# Side-chain substitutions in a minibinder against a MarR family regulator

The binder covered a mostly helical surface of a MarR family transcriptional regulator from Pseudomonadota, where aromatic and aliphatic side chains lay among several basic ones. Sixty-odd residues of helix and connecting loops can present many kinds of side chain to such a surface, and the 70-residue minibinder used both nonpolar and charged ones. All structures and outcomes described here were computed, and none was measured in an experiment.

Target sequence: MGASPAQNEDNEQDLRLLDEQLCFSLYTATHRIIRAYRPLLEPLGLTYVQYLVMLVLWEKAPRSVGELGSELHLDSGTLTPLLKRMEQAGLVVRERDSEDERRVLISVTDEGLDLQHKSSEIHEAMLCQVELTRPEALALRERIMALADTLRQA

Starting binder sequence: SEAMAIVRNIYRDLKRFGNFAAAKRQLSLAIDMFGFSEEEKEEVLRFFREHASDLSEEQIRELEELLRRN

The two are predicted to dock like this:
């Protein structure tokens, strides 16, 4: 199905507008989701990113700062002060790796582990707020991650 | 601080791509994600006043309002 030159120009403008709408829609959804987490996380003393760090460590610890950065897409310059703050709050322990003194290993304290039982409640509360079943949330997640992976190219 | 690490990354992207509206959105998101303390907000404002020579005075005021509001 061919298009005239005028339709071609209109289609190109529509694609630029669509790209802006897609980016803005993802930003808006992300921002509102993070804000919805706030009343759930404040009683635990966690910011959103600190909660993400705990999720990774609850799944498997210890982890190096580099491993956490890879999982969370954060560089070490951002992670190091965040982890120091979490250590000061008593949630994690930072130890130099005895096998590679250039690496810092992060593990969870007993206090940090005590918070784990609340993570499933937080997850379910968020699914309820966004009105998604678990399969719908997983499908949406997969679609969004596919977009992100397509855009990763060097 | 973690706030400053994030802000330096946002500023680097702003210089590379020139999109101030996107930089504002990234900063707003970061404030909500990481929870900037009042001390961190002041540090961030100092950074923009000292290092953001390619921003207009109106753009600086918008960043100040964003940090003050959040």
């Amino acid at each position: 199905m061919g298009a005239s030159p005028a339709q071609n120009e209109d289609n190109e403008q529509d694609l630029r507008l669509l790209d802006e709408q897609l980016c803005f829609s993802l930003y808006t959804a992300t921002h509102r989701i993070i804000r919805a987490y706030r009343p759930l996380l404040e009683p635990l003393g966690l910011t959103y990113v600190q909660y993400l760090v705990m999720l990774v460590l609850w799944e498997k610890a210890p982890r190096s700062v580099g491993e956490l950065g890879s999982e969370l897409h954060l560089d070490s310059g951002t992670l190091t002060p965040l982890l120091k703050r979490m250590e000061q709050a008593g949630l994690v322990v930072r130890e130099r790796d005895s096998e590679d003194e250039r690496r810092v290993l992060i593990s969870v304290t007993d206090e940090g582990l005590d918070l784990q039982h609340k993570s499933s409640e937080i997850h379910e509360a968020m699914l309820c707020q966004v009105e998604l079943t678990r399969p719908e949330a997983l499908a949406l997640r997969e679609r969004i991650m596919a977009l992100a992976d397509t855009l990763r190219q060097a | 601080s973690e706030a400053m690490a994030i802000v330096r990354n946002i500023y680097r992207d702003l210089k590379r791509f020139g999109n101030f509206a996107a930089a504002k959105r990234q900063l707003s998101l970061a404030i909500d994600m990481f929870g900037f303390s009042e001390e961190e907000k002041e540090e961030v404002l100092r950074f923009f006043r000292e290092h953001a020579s390619d921003l207009s005075e109106e753009q600086i005021r918008e960043l100040e309002e964003l940090l003050r509001r959040n």

In the starting model, the binder's second helix ran from target Phe24 and Tyr27, past His31, Ile34, Arg35 and Arg38, to Tyr48 and Val49. Its first helix faced target Asp75, Thr78, Pro81, Leu82 and Arg85. Every substitution below was made in the binder, and each candidate was compared with the working design, the best one up to that point.

## The second helix and the surface around target His31

The first candidate combined L29I, D32R and E40L and was predicted to bind worse than the starting design. It could not be placed on the target with confidence. Binder Leu29 had rested against target His31, Asp32 had formed salt bridges with target Arg35 and Arg38, and Glu40 had paired with target Arg85. An arginine facing other arginines may have been repelled, and leucine could not replace the charge of Glu40, but the effects were not separated.

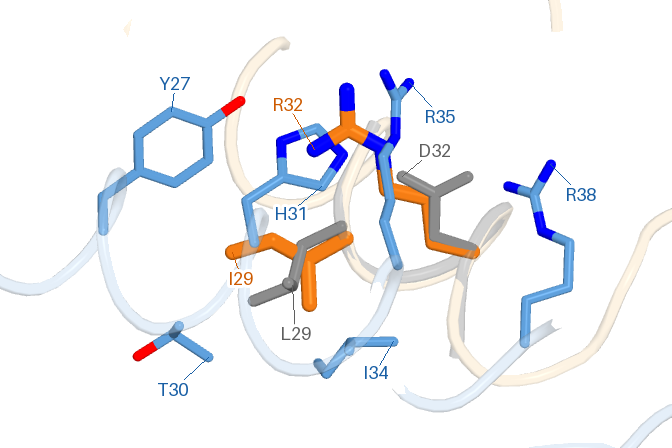
L29I and D32R near target His31, Arg35 and Arg38, with the candidate overlaid on the earlier pose; in the close-ups, old side chains are gray, new ones orange and target residues blue. Here and below, any dashes link polar atoms that lie close in one sampled model; the text follows the consensus of the predictions, so the two can differ.

E2T, M33Y and G35A together scored about level with the starting design and were not kept. Binder Thr2 gave up the glutamate's salt bridge to target Arg85 and hydrogen-bonded to the backbone of target Thr78 instead. Tyr33 retained the methionine's contacts with target Ile34, Tyr48 and Val49 and reached Leu52, but the backbone hydrogen bonds to Tyr48 and Val49 disappeared. Ala35 sat more firmly against target Thr47 than glycine had. Gains and losses may have cancelled.

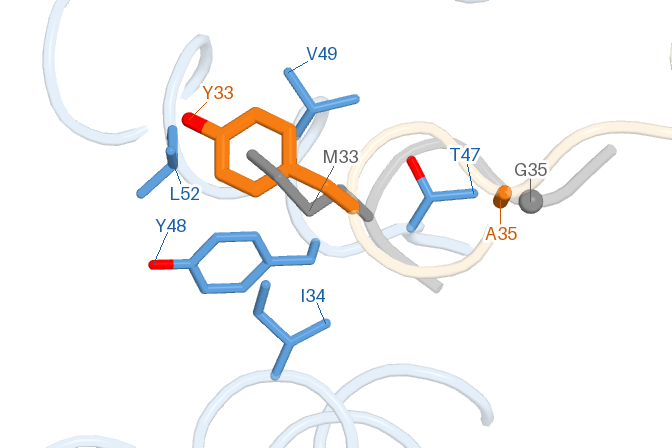
M33Y and G35A beside target Ile34, Thr47, Tyr48, Val49 and Leu52.

With D32L alone, the binder was predicted to bind better, and this candidate became the working design. The aspartate's hydrogen bond to target His31 and its salt bridges to Arg35 and Arg38 gave way to leucine contacts with His31, Ile34 and Arg35. Exposed salt bridges often contribute little, because water competes for both partners. Covering target Ile34 and the nonpolar portions of its neighbours was probably worth more here.

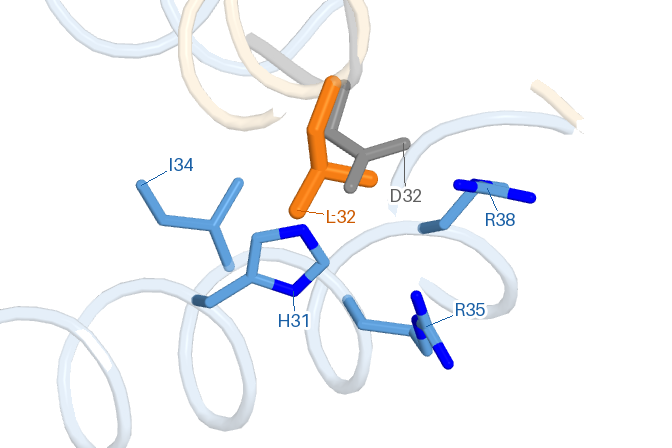
D32L among target His31, Ile34, Arg35 and Arg38.

## The first helix, the aromatic patch and an outlying loop

The pair E2D and R25K scored below the working design. Both substitutions preserved charge while reducing reach or contact area. Binder Asp2 still formed the salt bridge with target Arg85 and touched Pro81, but no longer met Thr78 or Leu82. On the second helix, Lys25 stayed against target Tyr27 and lost Phe24, which arginine had also covered. Either loss could have contributed.

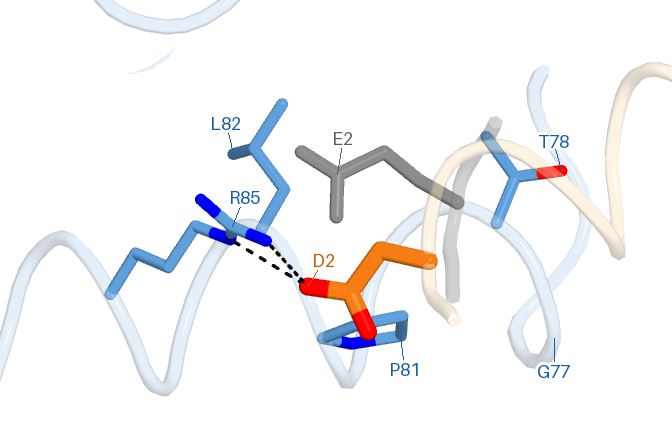
E2D near target Thr78, Pro81, Leu82 and Arg85.

D54S left predicted binding essentially unchanged and was not adopted. This binder loop position made no lasting contact with the target as either aspartate or serine. A hydrogen bond from binder Glu2 to the backbone of target Leu82 reappeared elsewhere, without evident benefit.

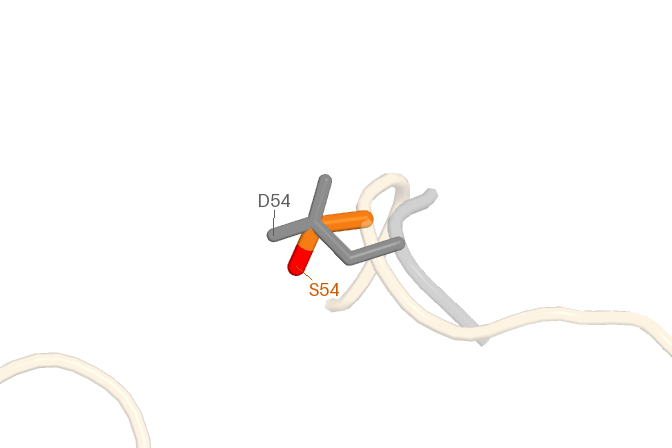
D54S, with no target residue close enough to be drawn.

## Along the second helix, from target Tyr27 to Val49

A candidate carrying R25D, L32M and F34L was predicted to bind far worse. No reliable arrangement of the complex emerged, so only the earlier contacts could be examined. Binder Arg25 had lain against target Phe24 and Tyr27, Leu32 against His31, Ile34 and Arg35, and Phe34 against Val49 and Thr78. With the whole length of this contact strip altered at once, the candidate did not reveal which change mattered most.

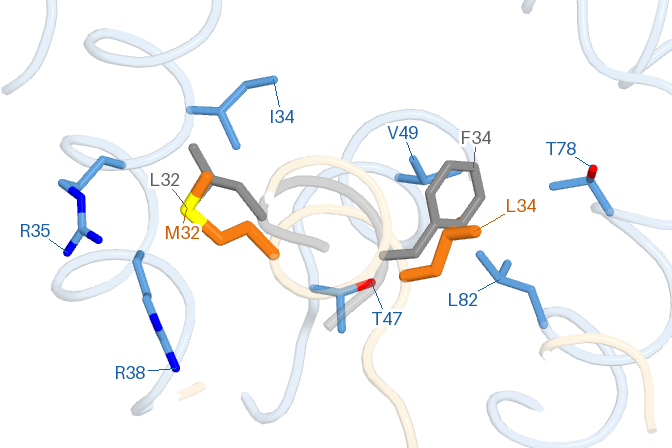
F34L and L32M with target Ile34, Arg35, Val49, Thr78 and their neighbours.

I6V, A21L and S28A together scored far above the working design, and all three were carried forward. Binder Val6 touched target Thr78 just as isoleucine had. Leu21 grazed target Glu20, where alanine had made no steady contact. Ala28 lost the serine's hydrogen bond to target His31 and only brushed that residue and Tyr27. Elsewhere, binder Arg25 gained a salt bridge to target Glu20 and binder Asn70 a hydrogen bond to His31.

These modest contact changes did not readily explain so large a gain. Alanine favors helix formation more than serine does, so a steadier second helix was one possibility, but none of the three substitutions was tested alone.

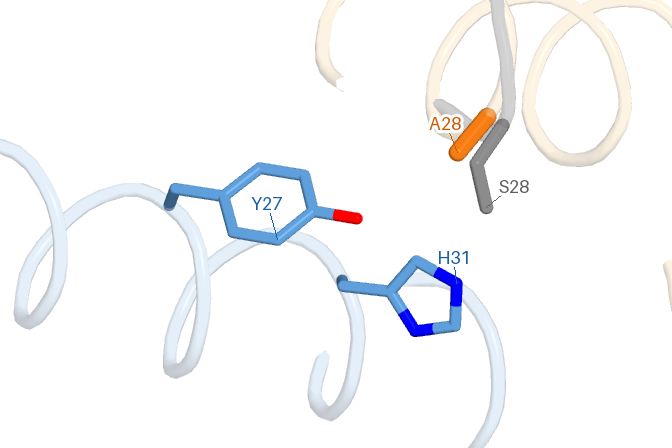
S28A next to target Tyr27 and His31.

## The surface from target Asp75 to Arg85

Introducing E2W, F34L and E40Y gave a candidate that scored far below the working design, and its position on the target was uncertain. Binder Glu2 and Glu40 had each formed a salt bridge with target Arg85, and both were replaced by bulky, uncharged rings. Binder Phe34, which had contacted target Val49 and Thr78, was made smaller at the same time. Lost charge pairing and altered fit were both plausible causes.

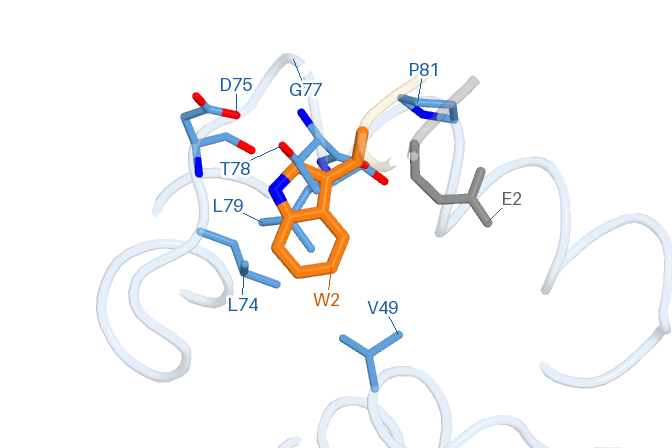
E2W near target Gly77, Thr78 and Pro81, with the candidate overlaid on the earlier pose.

E2L on its own was predicted to bind worse. Leucine maintained contact with target Thr78, Pro81 and Leu82 and also touched Arg85, but could not form a salt bridge with it. Binder Ala5 and Val6 lost their contacts with target Thr78, suggesting that the first helix had shifted. Glutamate probably suited this site by supplying both reach and charge, although the level result with E2T among other substitutions suggested that its loss could be offset.

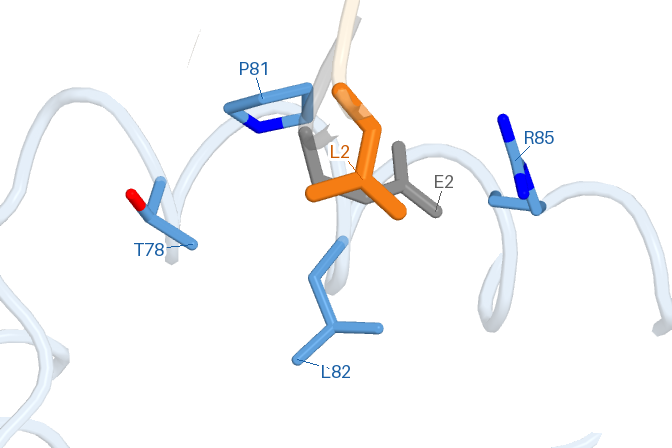
E2L against target Thr78, Pro81, Leu82 and Arg85.

The combination N9Y, R25Q and F34L scored far below the working design. The prediction gave no trustworthy binding geometry. The substitutions removed the binder asparagine that hydrogen-bonded to target Asp75, the arginine that paired with Glu20 and lay against Phe24 and Tyr27, and once more the ring at position 34. The recurrence of F34L in such results was suggestive, though it had so far always been accompanied by other changes.

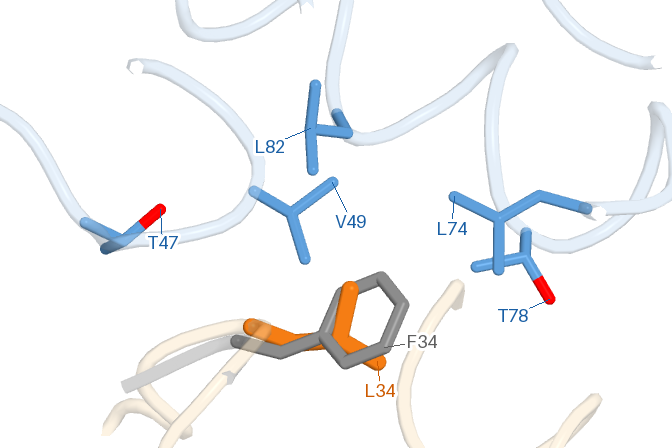
F34L amid target Thr47, Val49, Leu74, Thr78 and Leu82.

Tested alone, F34L was predicted to bind far worse. It too lacked a dependable placement on the target. Binder Phe34, at the end of the second helix, had spanned target Val49 and Thr78, which belong to separate stretches of the target chain. Leucine is also hydrophobic, so the size and flat shape of the ring were probably what mattered. This substitution could by itself account for the earlier candidates that contained it, leaving the effects of their other changes unresolved.

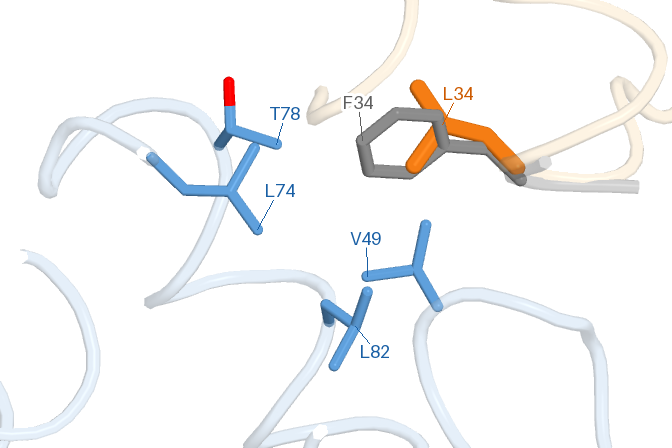
F34L between target Val49, Leu74, Thr78 and Leu82.

E2Q, N9Y and L32V also scored far below the working design. Although Phe34 was intact, the modelled complex was again too uncertain to interpret. Glutamine removed the charge that binder Glu2 had offered target Arg85, and tyrosine displaced the asparagine bonded to target Asp75. Valine, shorter than Leu32 and less favorable in a helix, may have covered target His31 less well. No single cause could be assigned.

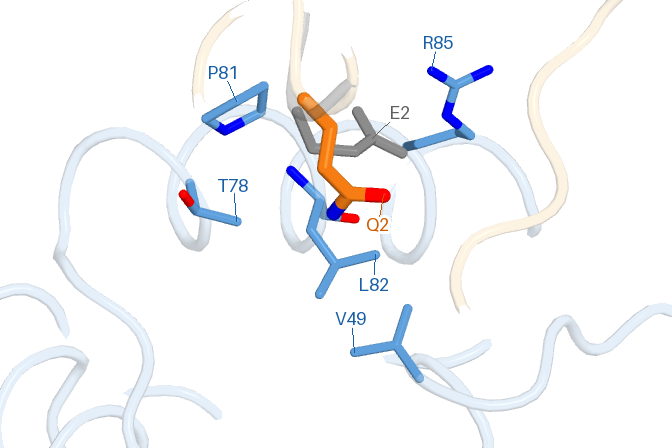
E2Q near target Thr78, Pro81, Leu82 and Arg85, with the candidate overlaid on the earlier pose.

## Binder positions away from the target

The candidate with F17N and L66V was predicted to bind better and became the working design. Neither position, in the binder's first and fourth helices respectively, made steady contact with the target before or after. The only contact change noted was that binder Arg25 no longer touched target Phe24. The interface therefore did not explain the gain, which may have arisen within the binder's own fold.

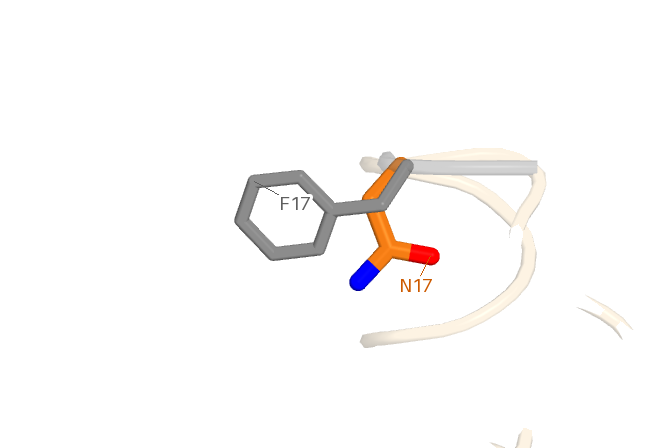
F17N, with no target residue near enough to be shown.

## Target Tyr48 and the helix bearing His31

M33E with N70Y scored far below the working design. No well-defined complex was obtained. Binder Met33 had nestled against target Ile34 and Tyr48 while its backbone hydrogen-bonded to those of Tyr48 and Val49. Burying a glutamate in these largely nonpolar surroundings would be expected to be costly, whereas the uncharged tyrosine had been tolerated in an earlier combination. N70Y also removed the terminal asparagine that bonded to target His31, and may have shared in the loss.

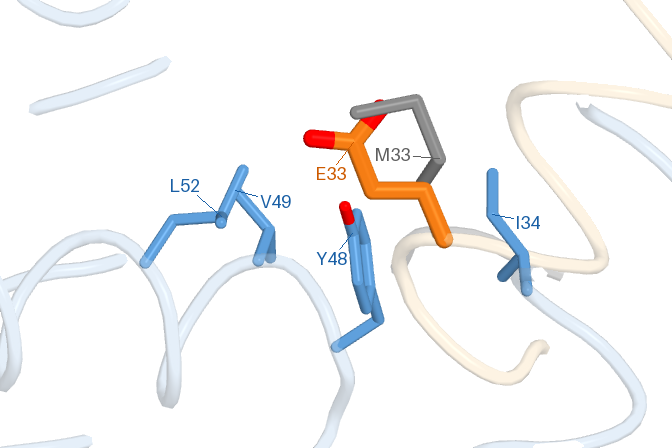
M33E beside target Ile34, Tyr48, Val49 and Leu52, with the candidate overlaid on the earlier pose.

Combining L32D with G35Y gave a candidate predicted to bind worse. The restored aspartate regained its hydrogen bond to target His31 and a salt bridge to Arg35, but left Ile34. Binder Tyr35 lay against target Arg38 and Thr47, where glycine had only skimmed Thr47. The contacts of binder Ala28 with Tyr27 and of Asn70 with His31 were lost. The result agreed with the earlier preference for leucine over aspartate, although the tyrosine's share was unknown.

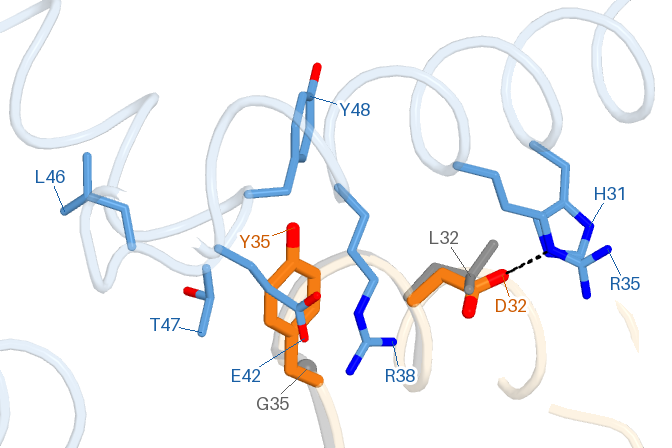
L32D and G35Y with target His31, Arg35, Arg38, Thr47 and nearby residues.

R25E, A28T and L32Y together scored far below the working design. Binder Glu25 still touched target Tyr27, but reversed the charge near Glu20. Thr28 contacted target His31 in place of Tyr27, and the hydrogen bond from binder Asn70 to His31 disappeared. Tyr32 reached target Arg38 and hydrogen-bonded to Arg35, yet lost Ile34. Charge repulsion, crowding at His31 and the uncovering of Ile34 were all possible contributors.

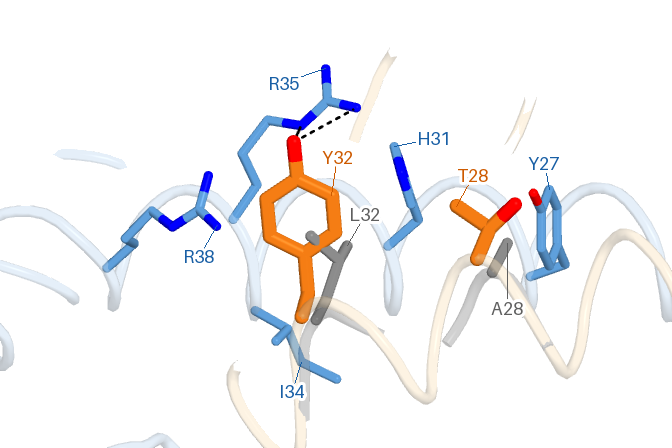
L32Y and A28T facing target Tyr27, His31, Ile34, Arg35 and Arg38.

## The complex as a whole

The best design overall carried I6V, F17N, A21L, S28A, D32L and L66V. It was predicted to bind far better than the starting design, and its interface was modelled with confidence.

Final binder sequence: SEAMAVVRNIYRDLKRNGNFLAAKRQLALAILMFGFSEEEKEEVLRFFREHASDLSEEQIRELEEVLRRN

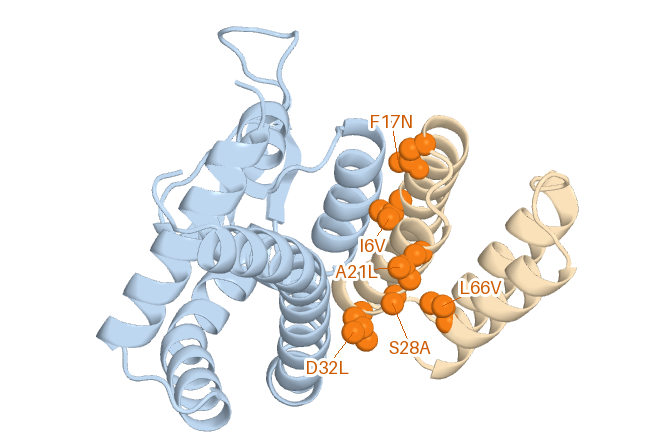
The final complex, with the target pale blue, the binder pale orange and the side chains that differ from the start shown as orange spheres.

The predictions favored a largely nonpolar face on the binder's second helix. The clearest preferences, each shown by a single substitution, were phenylalanine over leucine at position 34, across target Val49 and Thr78, and leucine over aspartate at position 32, against His31, Ile34 and Arg35. Between them, Met33 supplied an uncharged side chain and backbone hydrogen bonds to target Tyr48 and Val49. Arg25, a small Ala28 and Leu29 covered target Tyr27, though their individual importance was not established.

Around this face, the favored design retained polar partners: binder Glu2 and Glu40 for target Arg85, Asn9 for Asp75 and Asn70 for His31. Of these, only Glu2 was changed in isolation, and it was preferred to leucine. Binder Ala5 and Val6 added small nonpolar contacts with target Thr78.

The predictions argued most directly against replacing the ring at position 34 with leucine, making position 2 a leucine, or giving up nonpolar contact at position 32 for salt bridges. Acidic residues at binder positions 25 and 33 and tyrosine at position 9 also appeared only in low-scoring candidates, but always alongside other substitutions, so the case for avoiding them was less certain.